# Editing an antibody against a Limnobaculum DUF2635 domain-containing protein

Target sequence: MTTLLVKARAGLKIPLEHNPKKYITTEPVPVESSAYYRRAVKDGDLVLCQPESTKTVNEPVPGEPTHEESTPTVNRGKAK

Starting antibody Fv, numbered sequentially along each chain: VH: EVQLQESGAELMKPGASVKISCKATGYSLLYNILEWIKQRPGHSLEWIGEILALNNLKYYNEKVKGKVTFTADASSNTAYMQLSSLTSEDSAVYYCARSDRNADYWGQGTTLTVSS VL: DIELTQSPATLSVTPGDSVSLSCRASQSVGGYLHWYQQKSHESPRLLIKYKGGKISGIPSRFSGSGSGTDFTLSINSVETEDFGVYFCQQDASLQTTFGGGTKLDIK

In silico complex, binder last:
Amino acid sequence: MTTLLVKARAGLKIPLEHNPKKYITTEPVPVESSAYYRRAVKDGDLVLCQPESTKTVNEPVPGEPTHEESTPTVNRGKAK
Amino acid sequence: EVQLQESGAELMKPGASVKISCKATGYSLLYNILEWIKQRPGHSLEWIGEILALNNLKYYNEKVKGKVTFTADASSNTAYMQLSSLTSEDSAVYYCARSDRNADYWGQGTTLTVSS
Amino acid sequence: DIELTQSPATLSVTPGDSVSLSCRASQSVGGYLHWYQQKSHESPRLLIKYKGGKISGIPSRFSGSGSGTDFTLSINSVETEDFGVYFCQQDASLQTTFGGGTKLDIK
Repeated sequence: MTTLLVKARAGLKIPLEHNPKKYITTEPVPVESSAYYRRAVKDGDLVLCQPESTKTVNEPVPGEPTHEESTPTVNRGKAK
Repeated sequence: EVQLQESGAELMKPGASVKISCKATGYSLLYNILEWIKQRPGHSLEWIGEILALNNLKYYNEKVKGKVTFTADASSNTAYMQLSSLTSEDSAVYYCARSDRNADYWGQGTTLTVSS
Repeated sequence: DIELTQSPATLSVTPGDSVSLSCRASQSVGGYLHWYQQKSHESPRLLIKYKGGKISGIPSRFSGSGSGTDFTLSINSVETEDFGVYFCQQDASLQTTFGGGTKLDIK
């Protein structure tokens, strides 16, 4: 199925569509290409990322390194 | 500065196909959503759909499925909309458009006339 | 699809009048309703974005209000350059839709 790789615009945190207690921040995460995420991209709140880019990992989620996966990839920000 | 430049007016026969282009300058088409909008004379704006070129994702208004095909060429920063099996109901102005945080950008419109 | 019903279809006014244009959605669109202006022989342009983006260059006489399903575009003291057609648009759903438009005419 189709996913977007997105990160939040600097200074923002954007709630996940299906888990509003979790946020997209500086780390790129794969998300469903839903109306929710497409609107956020059109609004400039989320930024589309290249799938192979690791540059967006230079600022971990603020105060959130609950990385039980311990991976530097974007999938740590998304539980799938 | 961001600009969208569409291809010129088209005069077509029923049953033909046409391809309208939208060249983006001042930003990358690959990383931004581009929308297509139709306006028949005397009618409202109709959303045709949008393309997310980076993901090769295309979303169409369900009313135009099978009529419209979106493509994009990242090297020329140009998007295309192809209309097939033209009828008089396809006579309209076609816009490409892109939104950003605090502005929108529209092509100048491409007038398509389908005449028997 | 979410239907947007605009009223009135046409509004004839004298410059200096203040007007309100209505847009009603068939179901709630939250804050995802926007207003566009289209002058004769021009592309549409965004006037009001309820989700919080400021639109550069839009005169302060334009303002939007409403929520959920019932929205209003207000124009205080209409100027001659304001004549044209006004459309509302929602992008709350996957299928983006526009209203039928309200034509603002000089009378």

All structures and binding outcomes here are computed predictions, and none has been measured in an experiment.

## 1. Heavy-chain L52I and light-chain D91Q

Heavy-chain L52 rests against target L4 and R38, while light-chain D91 touches target R39 and hydrogen-bonds to it through the backbone. What do L52I and D91Q do?

Predicted binding is much stronger, and this variant becomes the reference, the design that edits are made on and compared with. The antibody resettles, with I52 against target L48 and Q91 keeping the R39 contacts. A better overall fit is plausible, but neither edit can be credited alone.

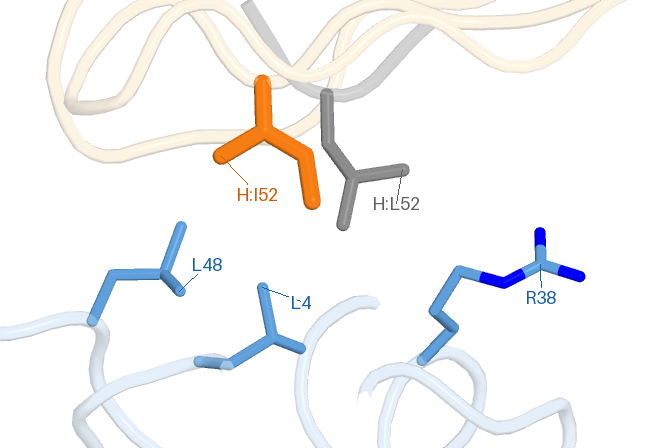
Heavy-chain L52I with target L4, R38 and L48, showing the old side chain in gray, the new in orange and the target in blue. Dashes in these pictures mark polar contacts in a single prediction; the discussion ignores those that don't recur across predictions.

## 2. Heavy-chain R101K and light-chain Q91D

Heavy-chain R101 forms a salt bridge, a pairing of opposite charges, with target D45, and light-chain Q91 holds target R39. How do R101K and Q91D fare?

They weaken predicted binding. The antibody moves, yet both positions keep their partners, so the contacts leave the loss unexplained.

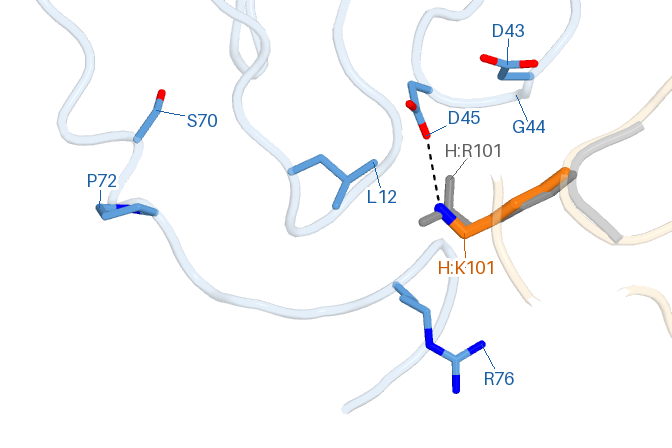
Heavy-chain R101K with target D43, G44 and D45.

## 3. Heavy-chain N55T and light-chain S93R

Heavy-chain N55 grazes target T3 and L4, and light-chain S93 just reaches target A35. What follows from N55T and S93R?

Predicted binding is essentially unchanged, so the reference stays. T55 finds no lasting partner and R93 still only brushes A35, although heavy-chain R101 gains a backbone hydrogen bond with target D43. Probably neither new side chain engages enough to matter.

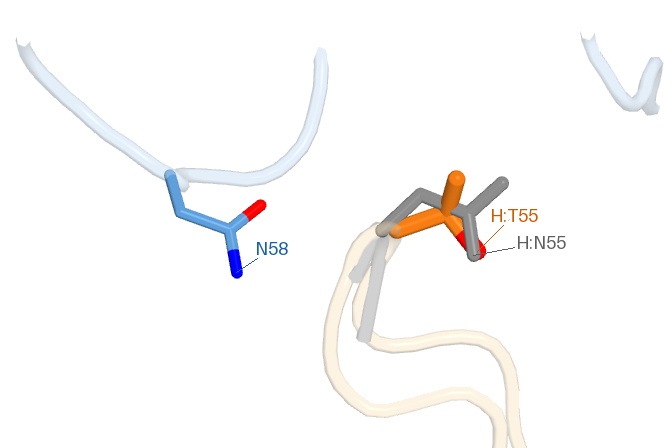
Heavy-chain N55T with target N58, the earlier antibody overlaid on the new pose.

## 4. Heavy-chain I33Q/L54M/N55I and light-chain K51Q

Heavy-chain I33 meets target V41 and K42, heavy-chain L54 lies along target L48, C49 and Q50, and heavy-chain N55 skims the surface. Light-chain K51 pairs with target D45. What happens with I33Q/L54M/N55I and K51Q?

Predicted binding is much weaker. M54 keeps leucine's contacts and I55 remains marginal, but Q33 loses V41 and Q51 lets go of D45. Heavy-chain E50 also loses its salt bridge to target K42. Broken charge pairs and lost hydrophobic contact may share the blame.

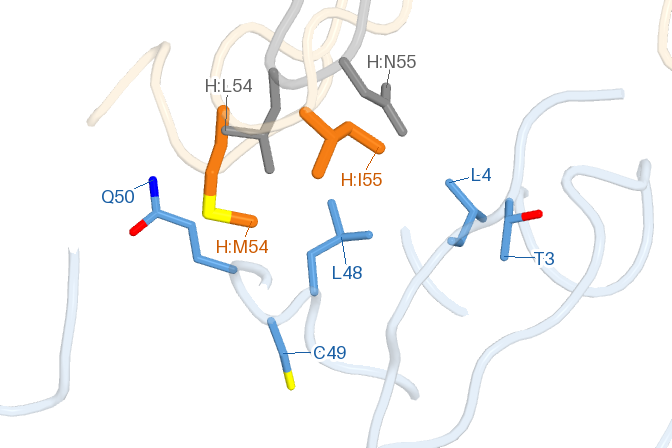
Heavy-chain L54M/N55I with target L4, L48, C49 and Q50.

## 5. Heavy-chain L54Y/R101I

Heavy-chain L54 covers target L48 through Q50, and heavy-chain R101 pairs with target D45. Where does L54Y/R101I lead?

It leads to far weaker predicted binding. Y54 trades Q50 for a hydrogen bond to the backbone of target L5. I101 touches target D43 and G44, bonding to the D43 backbone, and heavy-chain D100 gains bonds to target R9 and K42. These additions apparently cannot offset losses that include the D45 salt bridge.

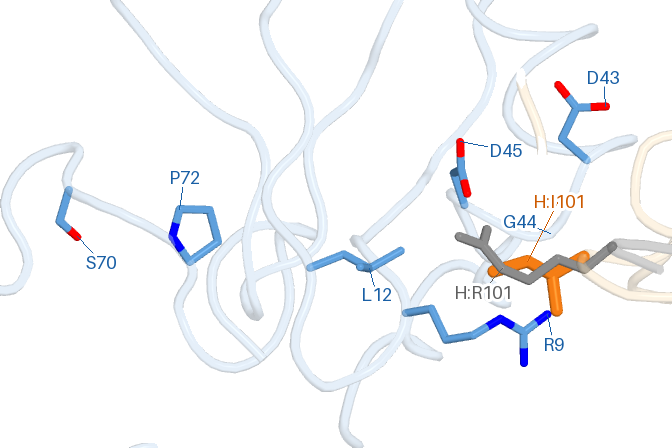
Heavy-chain R101I with target R9, D43, G44 and D45.

## 6. Heavy-chain R101E and light-chain Y32D

With heavy-chain R101 paired to target D45 and light-chain Y32 against target R39, what comes of introducing acids through R101E and Y32D?

Predicted binding weakens. D32 forms a salt bridge with R39, while E101 leaves D45 for target R9 and the D43 backbone. Light-chain L94 slips off target R38. The new charge pair may be worth less than the contacts surrendered.

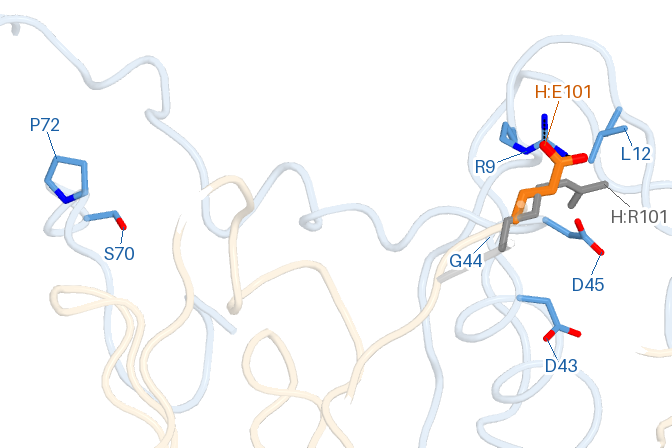
Heavy-chain R101E with target R9, D43 and D45.

## 7. Heavy-chain I52L/L57A

Heavy-chain I52 touches target L48, and heavy-chain L57 touches target T2. What is the effect of I52L/L57A?

Predicted binding is much weaker. L52 still meets L48, but the short A57 loses T2. That lost contact may matter, as may the different branching of leucine and isoleucine.

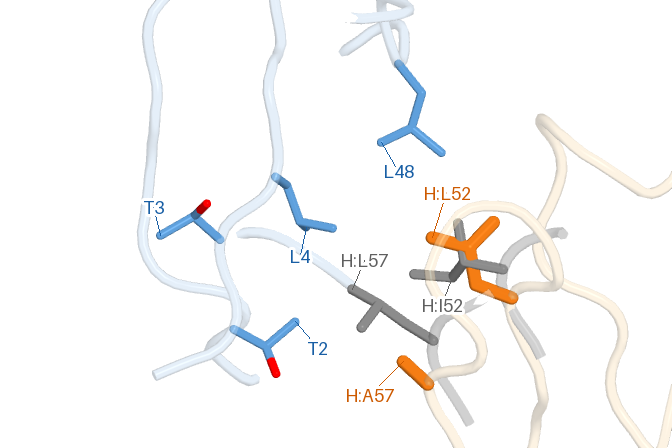
Heavy-chain I52L/L57A with target T2, L4 and L48.

## 8. Heavy-chain L54Q and light-chain K49Y/Y50D/L94Y

Heavy-chain L54 lines target L48 through Q50. Light-chain K49 and Y50 hold target D43 by a salt bridge and a hydrogen bond, and light-chain L94 meets target A35 and R38. How does the complex respond to L54Q and K49Y/Y50D/L94Y?

Predicted binding is far weaker, and the antibody cannot be placed reliably enough to read its contacts. Removing a positive charge and adding a negative one beside acidic D43 is a plausible cause.

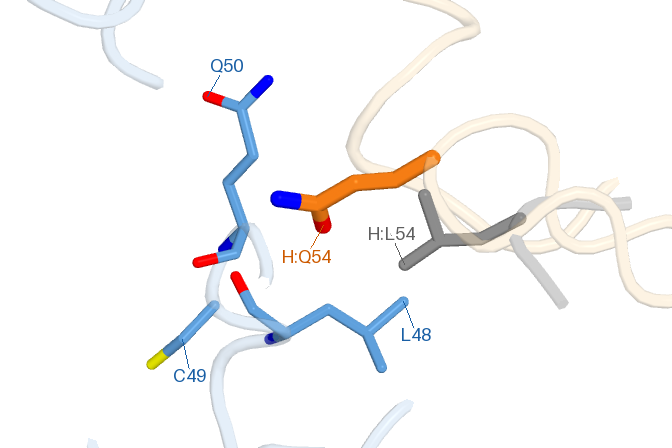
Heavy-chain L54Q with target L48, C49 and Q50.

## 9. Heavy-chain N55W/L57Y/D100Q and light-chain Q91W

Heavy-chain N55 brushes target T3 and L4, heavy-chain L57 meets target T2, and heavy-chain D100 grazes target K42. Light-chain Q91 holds target R39. What do the larger side chains of N55W/L57Y/D100Q and Q91W bring?

They bring much weaker predicted binding. Each touches more of the target, with W55 reaching target L4, L5 and P51. However, W91 loses the hydrogen bond to R39, heavy-chain E50 loses its bridge to K42, and heavy-chain Y59 leaves target S33 and R38. The combined bulk seems to displace established contacts.

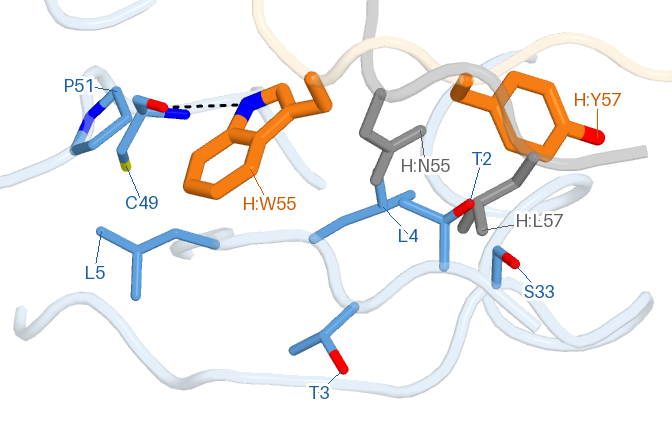
Heavy-chain N55W/L57Y with target T2, L4, L5, S33 and P51.

## 10. Heavy-chain N55F and light-chain Y50I

Heavy-chain N55 skims target T3 and L4, while light-chain Y50 hydrogen-bonds to target D43. What happens with N55F and Y50I?

Predicted binding is stronger, and both edits enter the reference. F55 settles against target L4, L5, L48 and P51, whereas I50 has no consistent partner. Covering this hydrophobic patch with an aromatic ring is the likelier source of the gain, though the edits are not tested separately.

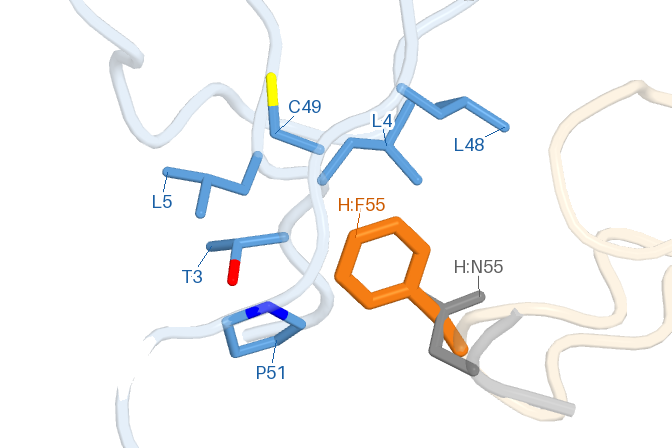
Heavy-chain N55F with target L4, L5, L48 and P51, the earlier antibody overlaid on the new pose.

## 11. Heavy-chain F55I/R101L

Heavy-chain F55 now covers that patch, and heavy-chain R101 pairs with target D45 while close to the positive target R9. How does F55I/R101L compare?

Its predicted binding is weaker. I55 keeps only target P51, heavy-chain L54 leaves target L48 and C49, and L101 exchanges the salt bridge for a backbone bond to target D43. Any relief from charge repulsion appears too small to cover these losses.

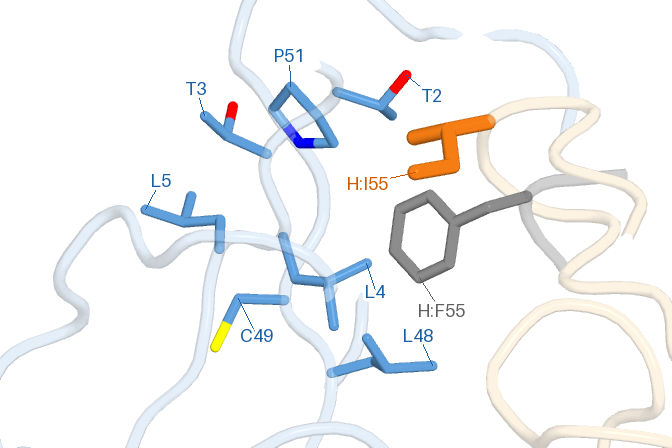
Heavy-chain F55I with target L4, L5, L48 and P51.

## 12. Heavy-chain S28G/I33F/F55L/D100F

In the heavy chain, S28 has no regular partner, I33 meets target R38, V41 and K42, F55 covers the patch, and D100 grazes target K42 and D43. What does S28G/I33F/F55L/D100F do?

It makes predicted binding much weaker. G28 stays unengaged, F33 keeps the same neighbors and F100 reaches target G44, but L55 retains only target P51. Uncovering the patch probably hurts, and the new rings may also crowd the area around K42.

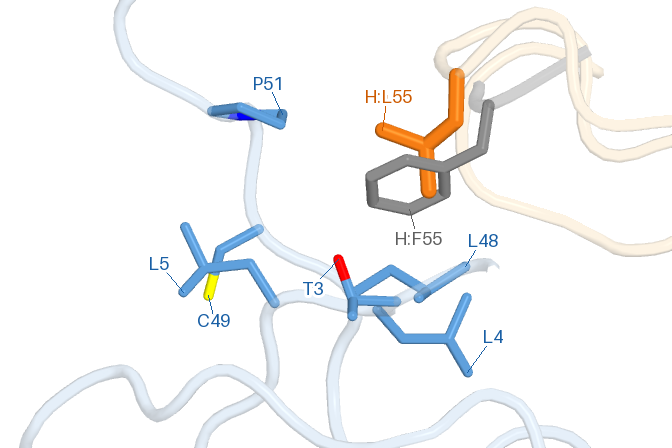
Heavy-chain F55L with target L4, L5, L48 and P51.

## 13. Heavy-chain N32Y/I33W/L54V/A103M

Heavy-chain N32 brushes target L48, and heavy-chain A103 has no stable contact. Heavy-chain I33 sits against target R38, V41 and K42, and heavy-chain L54 against target L48 through Q50. What results from N32Y/I33W/L54V/A103M?

Predicted binding is far weaker, and no trustworthy arrangement of the complex emerges. Tryptophan may be too large for position 33, but that remains a guess.

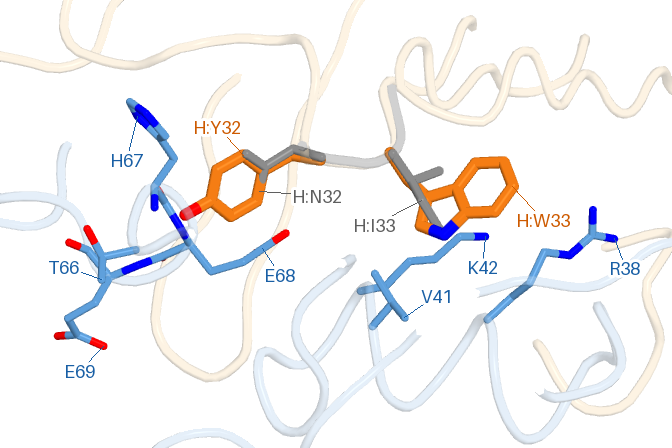
Heavy-chain N32Y/I33W with target R38, V41 and K42, the variant overlaid on the earlier pose.

## 14. Heavy-chain G26Y/S28L/I52Y/F55V

Heavy-chain G26 and S28 lack regular partners, heavy-chain I52 lightly touches target L4, R38 and L48, and heavy-chain F55 spans the patch. Where does G26Y/S28L/I52Y/F55V leave the design?

Predicted binding is much weaker. Y26 and L28 remain unengaged, Y52 leans on R38 and L48, and V55 merely grazes target C49. Heavy-chain E35 and S99 no longer fit closely against target K42. Valine is probably too small to stand in for the ring.

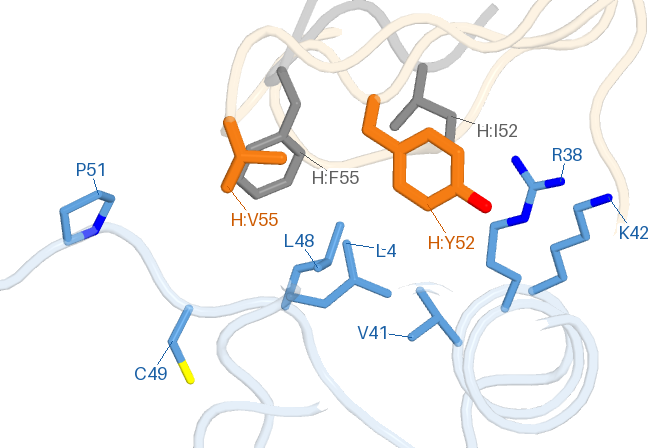
Heavy-chain I52Y/F55V with target L4, R38, K42, L48 and C49.

## 15. Heavy-chain I33V/L57K

Heavy-chain I33 contacts target R38, V41 and K42, and heavy-chain L57 rests on target T2. What changes with I33V/L57K?

Predicted binding becomes weaker. V33, a carbon smaller, keeps only K42, and K57 just skims target T2 through L4. Looser nonpolar contact at both sites is a likely reason.

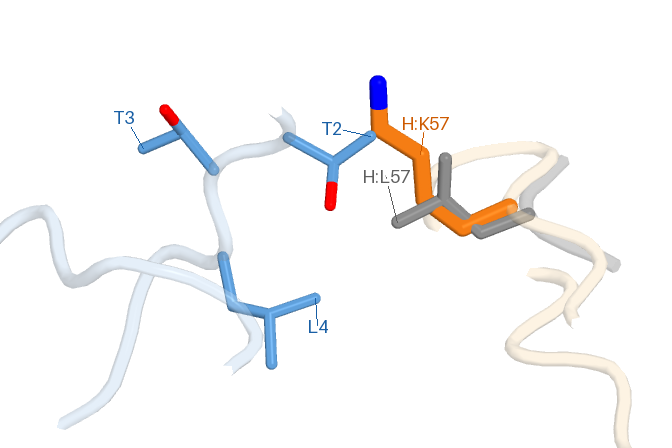
Heavy-chain L57K with target T2, T3 and L4.

## 16. Heavy-chain F55W and light-chain S56A

Heavy-chain F55 lies on target L4, L5, L48 and P51, while light-chain S56 has no lasting contact. How do F55W and S56A turn out?

The variant has weaker predicted binding. A56 stays unengaged. W55 hydrogen-bonds to the backbone of target C49 but loses L48, and heavy-chain D100 gains a salt bridge to target R9. The fit of phenylalanine may count for more than these added bonds.

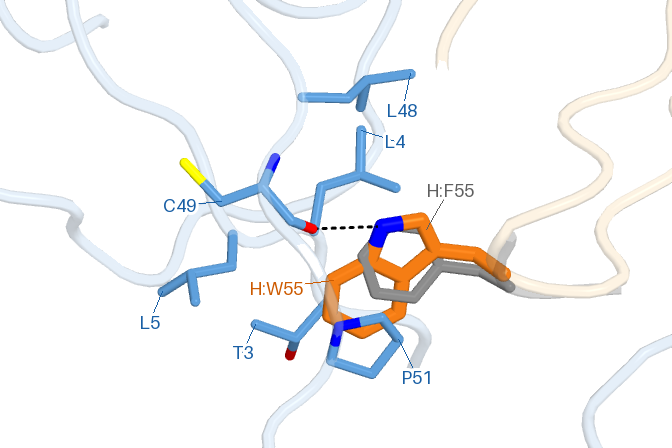
Heavy-chain F55W with target L4, L48, C49 and P51, the earlier antibody overlaid on the new pose.

## 17. Heavy-chain S28N and light-chain Y32F/A92Y/L94D

Heavy-chain S28 has no regular partner. Light-chain Y32 and the backbone of light-chain A92 meet target R39, and light-chain L94 touches target S34 and A35. What comes of S28N and Y32F/A92Y/L94D?

Predicted binding is stronger, making this the reference. D94 forms a salt bridge with target R38 and a hydrogen bond to the A35 backbone. F32 and Y92 preserve their R39 contacts, and N28 stays unengaged. Heavy-chain D100 pairs with target R9, although heavy-chain L54 leaves target L48 and C49, and light-chain Q91 loses its bond to R39. Aspartate suits a helix start beside an arginine, so D94 plausibly contributes, but its effect is not isolated.

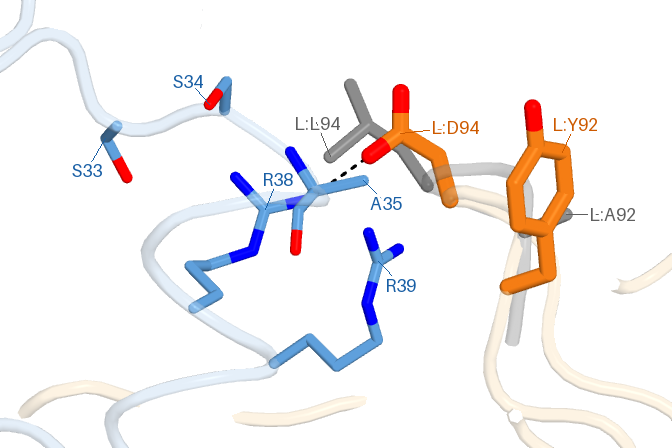
Light-chain A92Y/L94D with target S34, A35, R38 and R39.

## 18. Heavy-chain F55P/L57Y and light-chain F32S/D94A

Heavy-chain F55 covers the patch and heavy-chain L57 meets target T2. Light-chain F32 rests on target R39, and light-chain D94 holds target A35 and R38. What do F55P/L57Y and F32S/D94A produce?

They produce much weaker predicted binding. Y57 hydrogen-bonds to R38 and S32 to target D43, but P55 reaches only target T2 and L4, and A94 cannot make aspartate's bonds. Losing most of the patch along with that salt bridge probably outweighs the gains.

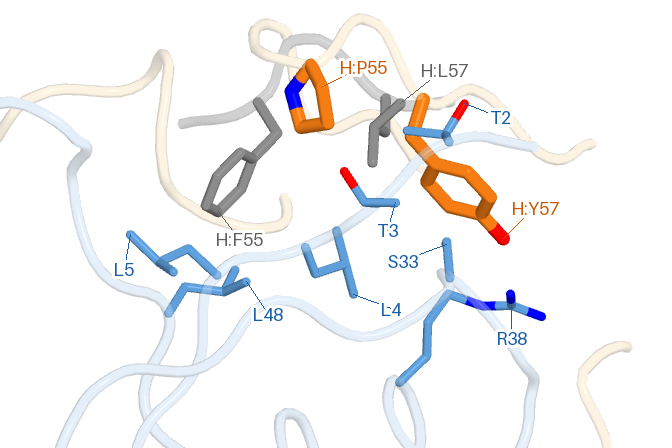
Heavy-chain F55P/L57Y with target T2, L4, S33, R38 and L48.

## The resulting design and its lessons

Variant 17 is the best overall, with much stronger predicted binding than the start. It carries heavy-chain S28N/L52I/N55F and light-chain Y32F/Y50I/D91Q/A92Y/L94D.

Its sequence: VH: EVQLQESGAELMKPGASVKISCKATGYNLLYNILEWIKQRPGHSLEWIGEIIALFNLKYYNEKVKGKVTFTADASSNTAYMQLSSLTSEDSAVYYCARSDRNADYWGQGTTLTVSS VL: DIELTQSPATLSVTPGDSVSLSCRASQSVGGFLHWYQQKSHESPRLLIKIKGGKISGIPSRFSGSGSGTDFTLSINSVETEDFGVYFCQQQYSDQTTFGGGTKLDIK

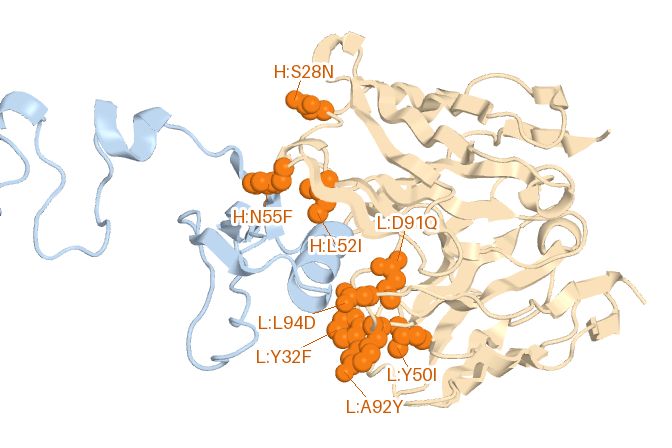
The final complex, with the target in pale blue, the antibody in pale orange and side chains that differ from the start as orange spheres.

On the target's hydrophobic patch of L4, L5, L48 and P51, the predictions favor phenylalanine at heavy-chain 55, flanked by the aliphatic heavy-chain I52, L54 and L57. Against the target's helix, they favor the medium-sized hydrophobic heavy-chain I33.

Around these, they favor matched charges: heavy-chain E35 and E50 for target K42, heavy-chain E50 and light-chain D94 for target R38, heavy-chain D100 for target R9, heavy-chain R101 for target D45, and light-chain K49 for target D43. Aromatic rings complete the interface, with heavy-chain Y31 at target Q50, heavy-chain Y59 at target S33 and R38, and light-chain F32 at target R39. Glutamine appears preferable to aspartate at light-chain 91.

Because edits come in groups and some positions are never varied, these preferences are inferences. The predictions argue against shrinking or enlarging heavy-chain I33 or F55, replacing heavy-chain R101, placing an acid beside target D43, and adding bulk that wins new contacts at the cost of established salt bridges.